The starting design was a nanobody set against a largely helical face of a bacterial carrier domain-containing protein. All structures and binding effects described here were inferred by computation, and none was observed in an experiment.

Target: MSSTAQPPIPASGDASEQSPIEKELAVLLVNALNLEVAPEDIVPTDPLYGEGLGLDSIDILEVALEVSRRYGFQLRSDDERNQQIFQSLRTLATHVAEHRVAT

Starting nanobody: QVQLQESGGGLVQPGGSLRLSCAASGSPIRLHAVGWYRQAPGKQRELVAAIDDEGRTRYADSVKGRFTISRDNAKNTVYLQMNSLKPEDTAVYYCTALSVDVWRFYWGQGTQVTVSS

Predicted structure:
């Protein structure tokens, strides 16, 4: 068995560098929430909720609704991964990319 | 299982009032951020009003001064009092919630509000 079966690792060395889907989502967040930060200044690995970007629970609810509308899928209420999904711009973008392919 | 049930929609004349209710079962509503959203035909969904688990409120500019969101923890219910209704308030109104400690999302089915002469 070859050990070359690498786990799919996000570009962890690019913590401050936004991918194309992360750039798209950053614009969506800033516009939907009227954030004062420029979309390109959102650090992809920073927490969305609380510290980091400083979103509150109403902001998170609004993000969930807007992502569901834009990408055609409503998040499941019982998804055990919800906290991970909304942890950062990067984790949210990873989830969106998975659903975009499935749709 | 947590469920949200909206009620209180209907047909009302311009200048009238309605009170929407969002009754939760299965979990205390006080542990949630709760939002009322609306969607008119051909338009995007928009936030109308929200109340967080600490009682802080947020309103869309188009409804400030006319709508009031409130919470009754004893009845496990969030209300939207809608006064001075206008034809442009016509929409389906949805209650949605986020449990902030376990990160669960809950979605209502909506209640129709129609403001027409």
């Amino acid at each position: 068995m070859s050990s070359t079966a690498q786990p799919p690792i996000p570009a962890s060395g690019d913590a401050s560098e936004q991918s194309p889907i992360e750039k798209e989502l950053a614009v969506l967040l800033v516009n939907a929430l009227n954030l004062e930060v420029a979309p390109e200044d959102i650090v992809p690995t920073d927490p969305l909720y609380g510290e980091g970007l400083g979103l509150d629970s109403i902001d998170i609810l609004e993000v969930a609704l807007e992502v569901s509308r834009r990408y055609g899928f409503q998040l499941r209420s019982d998804d055990e991964r919800n906290q991970q999904i909304f942890q950062s711009l990067r984790t949210l973008a990873t989830h969106v990319a998975e659903h975009r392919v499935a749709t | 299982q947590v469920q949200l049930q909206e009620s209180g929609g209907g047909l009302v004349q311009p200048g009238g009032s309605l009170r929407l209710s969002c009754a939760a079962s299965g979990s205390p509503i006080r542990l949630h951020a709760v939002g009322w959203y609306r969607q008119a035909p051909g338009k995007q969904r928009e936030l109308v009003a929200a109340i967080d688990d600490e009682g802080r409120t947020r309103y869309a500019d188009s409804v400030k001064g006319r709508f009031t969101i409130s919470r009754d923890n004893a009845k496990n219910t969030v209300y939207l009092q809608m006064n001075s209704l206008k034809p442009e308030d016509t929409a389906v109104y949805y209650c949605t919630a986020l449990s902030v400690d376990v990160w669960r999302f809950y979605w209502g089915q909506g209640t129709q509000v129609t403001v027409s002469s």

Numbering runs sequentially along each chain, without an antibody scheme. In CDR3, binder L98, W103 and F105 covered a mostly nonpolar patch including target Y49, I60, L61, A64 and F86. In CDR2, binder A50 and D52 rested against target I58, while binder R58 formed salt bridges with target D56, D59 and E62. Framework residues met target E62, L65 and R69.

Each variant was compared with the template, meaning the best design so far. Swaps always refer to the binder.

## Variant 1

D53->N left predicted binding essentially unchanged. Both side chains at this CDR2 position only grazed target S57, so the charge apparently mattered little there. The starting design remained the template.

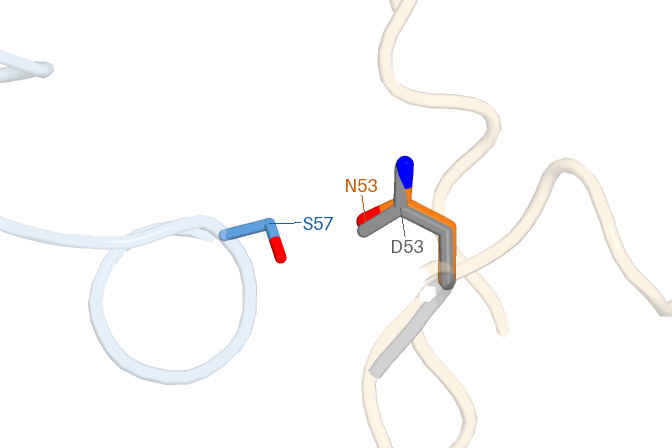
D53->N near target S57, with the old side chain in gray, the new one in orange and the target in blue. Here and below, any dashes link polar atoms that lie close in one sampled model; some don't hold up in repeat predictions, and the text doesn't count them.

## Variant 2

R56->H + F105->G + Y106->S was predicted to weaken binding severely, and no reliable pose emerged. Binder R56 and Y106 had been peripheral, whereas F105 had lain against target L61, A64, N82 and F86. Removing that ring was the likeliest cause, though the swaps were not separated.

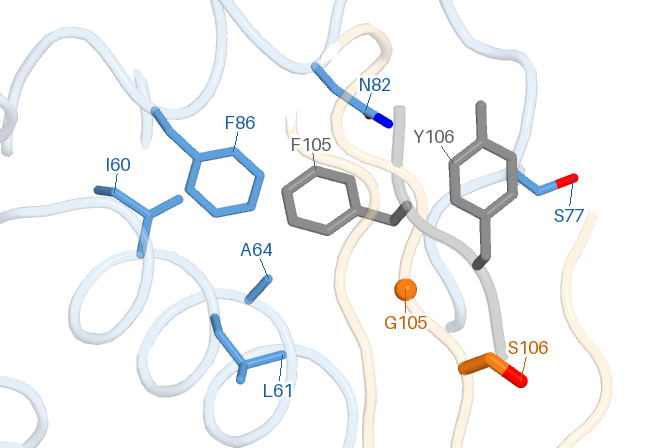
F105->G + Y106->S with target I60, L61, A64, S77, N82 and F86.

## Variant 3

V100->E + R104->K + Y106->W was inferior by the score. All three CDR3 positions stayed at the fringe: binder E100 skimmed target Y49, K104 skimmed target D78, and W106 skimmed target S77. Such faint contacts did not explain the decline.

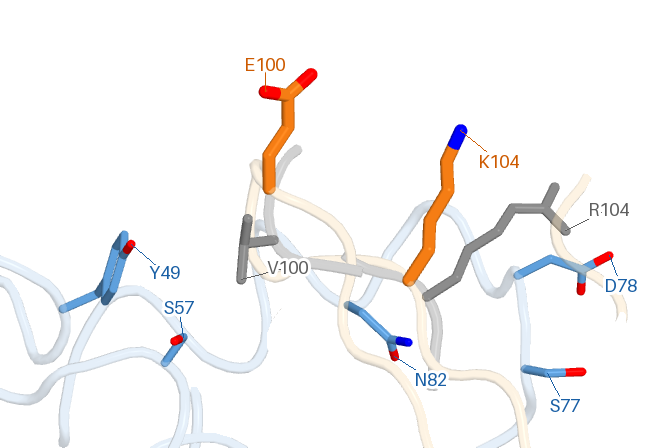
R104->K + V100->E with target Y49, S57, S77, D78 and N82.

## Variant 4

V100->Q + R104->T was computed to be unfavorable. Binder Q100 gained a hydrogen bond to target S57, and T104 only brushed target Q83. However, target N82 lost its hydrogen bond to the binder W103 backbone and its packing with binder F105. The new bond at the edge may not have repaid that central loss.

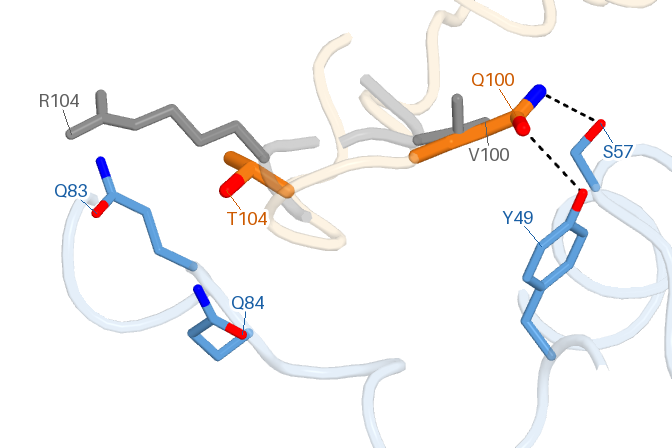
R104->T + V100->Q with target Y49, S57, Q83 and Q84, the old binder overlaid on the new pose.

## Variant 5

A50->M + I51->L + R58->K, all in CDR2, was predicted to weaken binding. Binder M50 reached target L61 as well as I58, while position 51 stayed marginal. Binder K58 retained only the salt bridge to target E62, though binder R56 picked up target D56. The contacts did not single out a responsible swap.

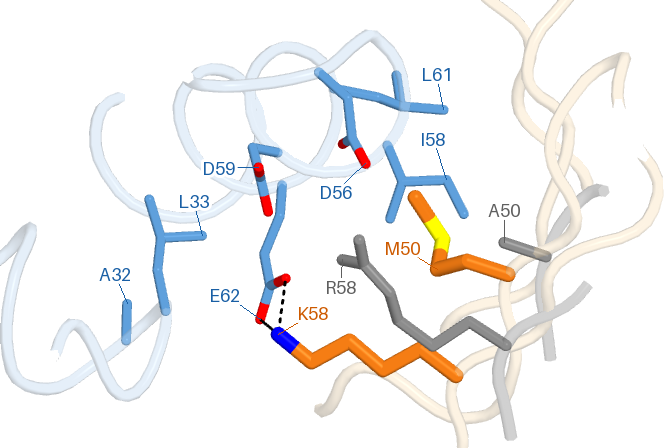
R58->K + A50->M with target D56, I58, D59, L61 and E62.

## Variant 6

A97->W + V100->R was inferior to the template by the score. Despite its size, binder W97 had no more than alanine's glancing contact with target L61. Binder R100 hydrogen-bonded to target Y49 and leaned on S57, but binder R58 lost its bridge to target E62. Poorly accommodated bulk at the base of CDR3 was one possible cause.

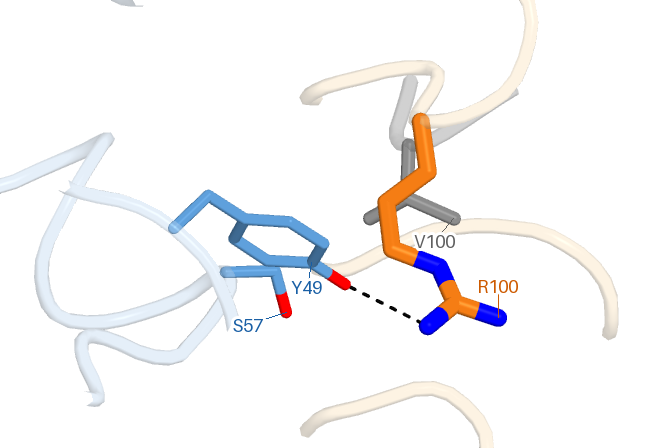
V100->R with target Y49 and S57.

## Variant 7

I51->W was computed to be unfavorable. Neither residue made much contact with target I58, and the bridge from binder R58 to target E62 disappeared. This position usually faces into the nanobody's own core, so tryptophan may have disturbed the support for CDR2.

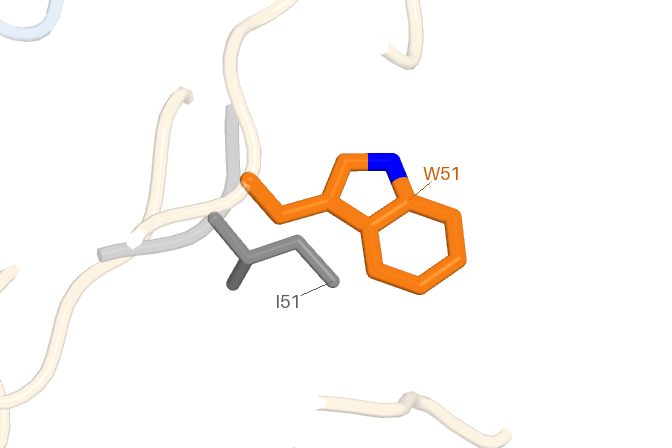
I51->W, with no target residue close enough to be drawn.

## Variant 8

G35->W + L98->F + R104->G was predicted to strengthen binding and became the template. In CDR1, glycine had scarcely reached target L61. Binder W35 now lay against target I58, L61 and E62 and hydrogen-bonded to the I58 backbone. Tryptophan suits such a spot, offering a broad nonpolar face with an NH donor.

Binder F98 kept leucine's partners, target S57, I60 and L61, while G104 shed a side chain that had contributed little contact. Binder Y37 lost touch with target L65. Filling the space at position 35 was an appealing explanation, but the gain belonged to the three swaps together.

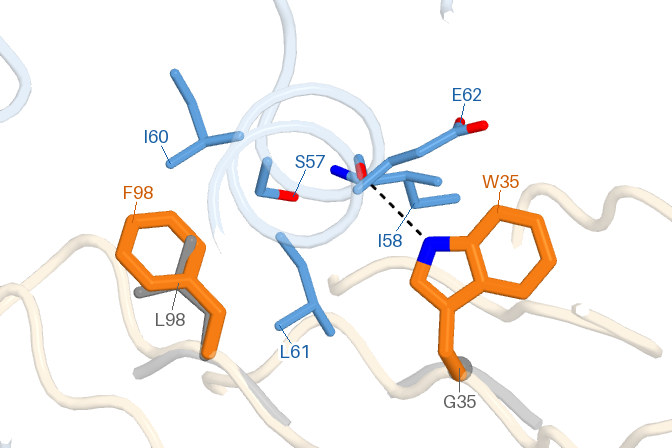
L98->F + G35->W with target S57, I58, I60, L61 and E62.

## Variant 9

I51->M + F105->I was computed to be strongly unfavorable. Position 51 remained marginal. Binder F105 had spanned target I60, L61, A64, L75, N82 and F86, with a backbone-to-backbone hydrogen bond to target S77. Isoleucine retained only target F86, suggesting that a shorter, branched hydrophobe could not fill the ring's place.

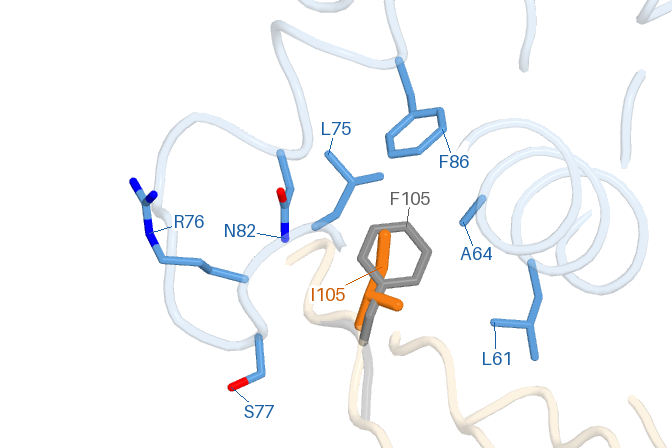
F105->I with target L61, A64, L75, R76, S77, N82 and F86.

## Variant 10

R58->K was superior by the score and was carried forward. In the template, arginine had bridged target D56 and D59 and touched I58. Lysine paired with target E62 instead. Binder W35 and framework R45 also gained contact with target L65, and R45 hydrogen-bonded to target S68.

The smaller cation may have let the binder settle better along the helix. Variant 5 had included this same swap, but with other changes and on an earlier template.

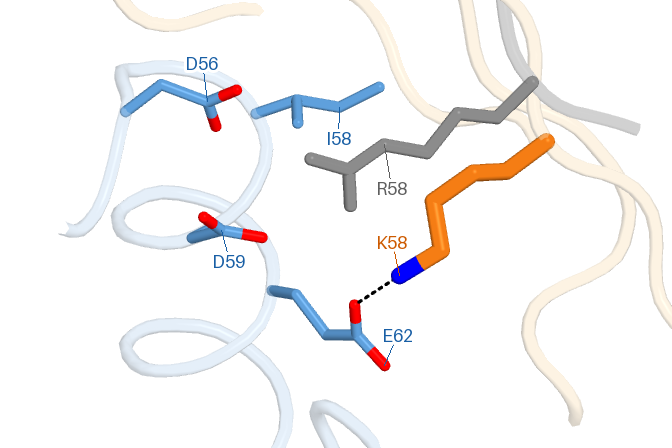
R58->K with target D56, I58, D59 and E62.

## Variant 11

W103->T was far inferior by the score, leaving no trustworthy model of the complex. Tryptophan had covered target Y49, I60, N82, Q83 and F86, with its backbone bonded to N82. Threonine offers a fraction of that surface, and this lone swap marked binder W103 as a likely anchor.

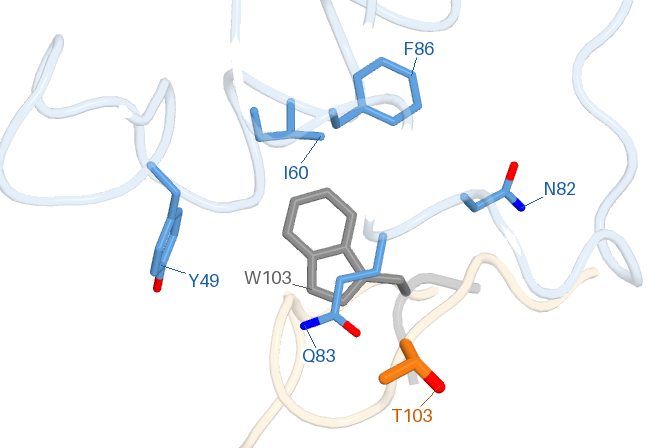
W103->T with target Y49, I60, N82, Q83 and F86.

## Variant 12

W35->K was predicted to weaken binding. Lysine preserved the hydrogen bond to the target I58 backbone and added a salt bridge to target E62. It gave up the ring's packing against target I58, L61, E62 and L65, and binder R45 lost several contacts. Nonpolar coverage seemed worth more here than an extra charge pair.

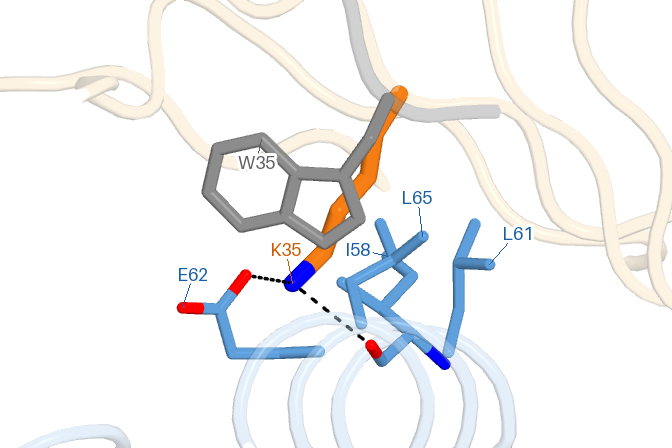
W35->K with target I58, L61, E62 and L65.

## Variant 13

D52->G + V102->T was computed to be favorable and became the template. Binder D52 had rested on target I58, but with its negative charge close to target D56. Glycine removed that pairing and made little contact itself. Nearby, binder D53 gained a hydrogen bond to target S57, and binder R56 met target I58 and bridged to D59.

Position 102 had no persistent target contact before or after. Relief of charge repulsion was therefore a plausible reason, although neither swap was tested alone.

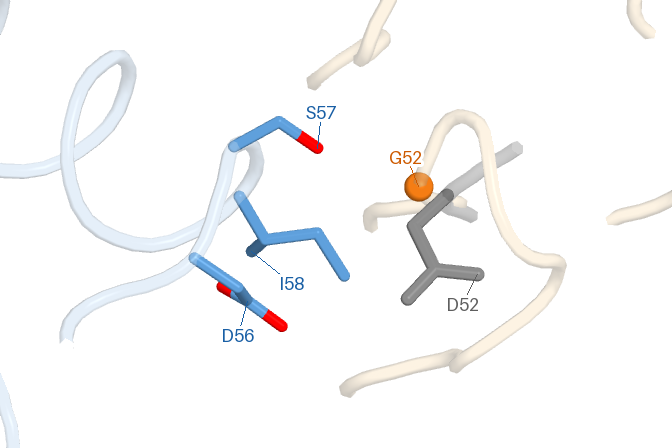
D52->G with target D56, S57 and I58.

## Variant 14

D53->Y + F105->V was predicted to weaken binding sharply. Binder Y53 bonded to target S57 through its backbone, while binder E54 came near the like-charged target D56. Binder V105 lost the ring's close packing and the backbone bond to target S77. Either repulsion or an underfilled hydrophobic site could have contributed.

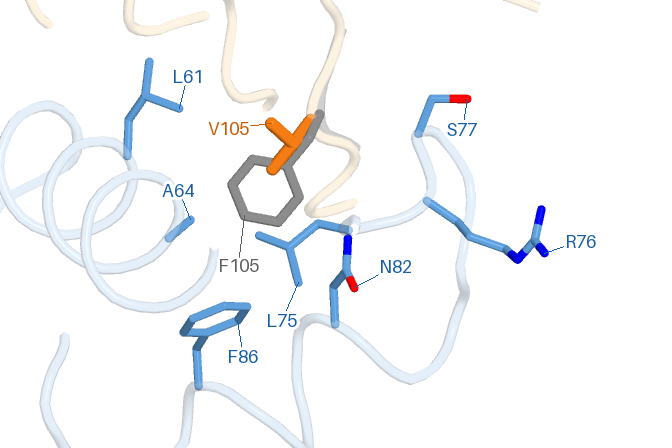
F105->V with target L61, A64, L75, R76, S77, N82 and F86.

## Variant 15

W35->I + F98->T + W103->Y was inferior by the score. Binder I35 lost target L65 and the hydrogen bond to the I58 backbone, and T98 kept only target L61. Binder Y103 preserved tryptophan's contacts except for target Y49. Each smaller residue covered less of the target, which probably added up.

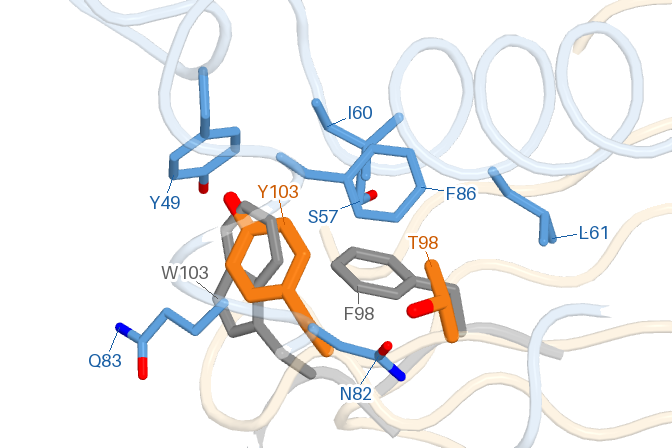
W103->Y + F98->T with target Y49, S57, I60, L61, N82, Q83 and F86.

## Variant 16

A50->H was computed to be highly unfavorable. Histidine touched target I58 just as alanine had, and the modest changes elsewhere, including binder R45 leaving target R69, did not account for so large a drop. The spot may have had little room for a bigger side chain, which would also fit the methionine in variant 5.

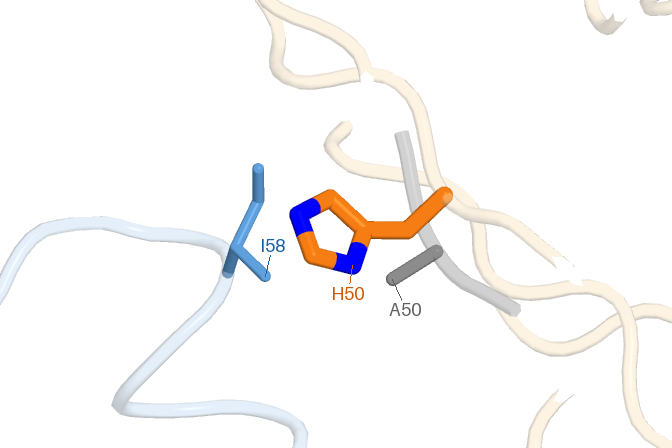
A50->H with target I58.

## Variant 17

D53->L + T96->F + F105->D was much inferior by the score, and the pose shifted. Binder L53 lay against target S57, and F96 met target L61 where threonine had met L65. Binder D105 hydrogen-bonded to target S77 but abandoned the hydrophobic site, a poor home for a carboxylate. Binder W35 also lost its bond to the target I58 backbone, so the damage extended beyond the swapped positions.

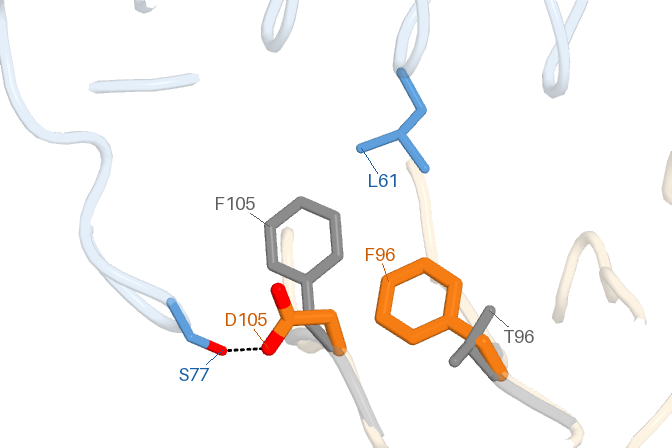
F105->D + T96->F with target L61 and S77, the old binder overlaid on the new pose.

## Variant 18

I51->M + F98->W + Y106->R was predicted to weaken binding greatly. Binder M51 stayed marginal, and W98 added target Y49 to phenylalanine's contacts. Binder R106 lost tyrosine's packing with target S77, while binder R45 and T96 lost contacts with target L65. The larger ring may have displaced its neighbors, but the other swaps could also have been responsible.

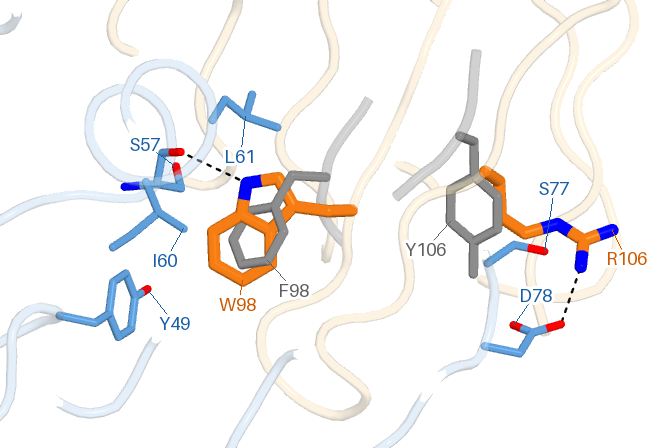
F98->W + Y106->R with target Y49, S57, I60, L61, S77 and D78.

## Variant 19

V34->I + K58->R + G104->R was computed to be very unfavorable. Binder I34, like valine, hardly reached target L61. Binder R58 bridged target D59 and E62 and bonded to the target A32 backbone, and R104 lay against target S77 and D78. Meanwhile, binder T96 lost target L65 and F105 lost target L75. The restored arginines added contacts, perhaps at the expense of nonpolar fit.

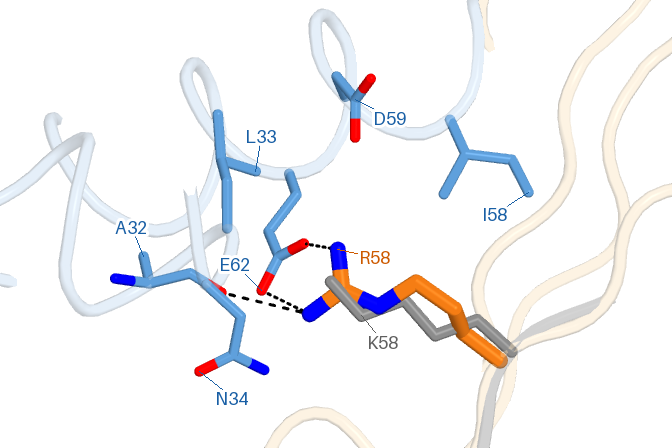
K58->R with target A32, L33, N34, I58, D59 and E62.

## What the predictions favor

The best design was variant 13, carrying G35->W + D52->G + R58->K + L98->F + V102->T + R104->G. It was far superior to the start by the score, with a confidently modelled interface.

Final nanobody: QVQLQESGGGLVQPGGSLRLSCAASGSPIRLHAVWWYRQAPGKQRELVAAIGDEGRTKYADSVKGRFTISRDNAKNTVYLQMNSLKPEDTAVYYCTAFSVDTWGFYWGQGTQVTVSS

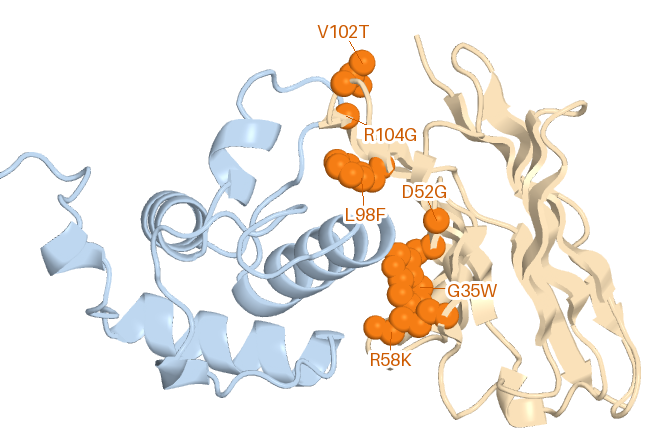
The whole final complex, with the target in pale blue, the binder in pale orange and side chains that differ from the start as orange spheres.

The predictions favored an aromatic core. Binder W103 covered target Y49, I60 and F86, and binder F105 sat among target L61, A64, L75 and F86, with backbone hydrogen bonds to target N82 and S77, respectively. Binder W35 lay along the target helix from I58 to L65, and F98 covered target S57, I60 and L61. Framework R45, L47 and W107 extended the interface around target L65 and L75.

Beside target I58 and the acidic D56, D59 and E62, the favored arrangement was a small residue at binder position 50, no negative charge at 52, arginine at 56 and lysine at 58. The support for position 52 came only from a paired swap.

The predictions argued against shrinking binder W103, replacing W35 with lysine, or adding bulk at 50 or 51. Every variant that replaced F105 also fared far worse, though each carried other swaps. Extra hydrogen bonds and salt bridges did not rescue variants that gave up the central nonpolar packing.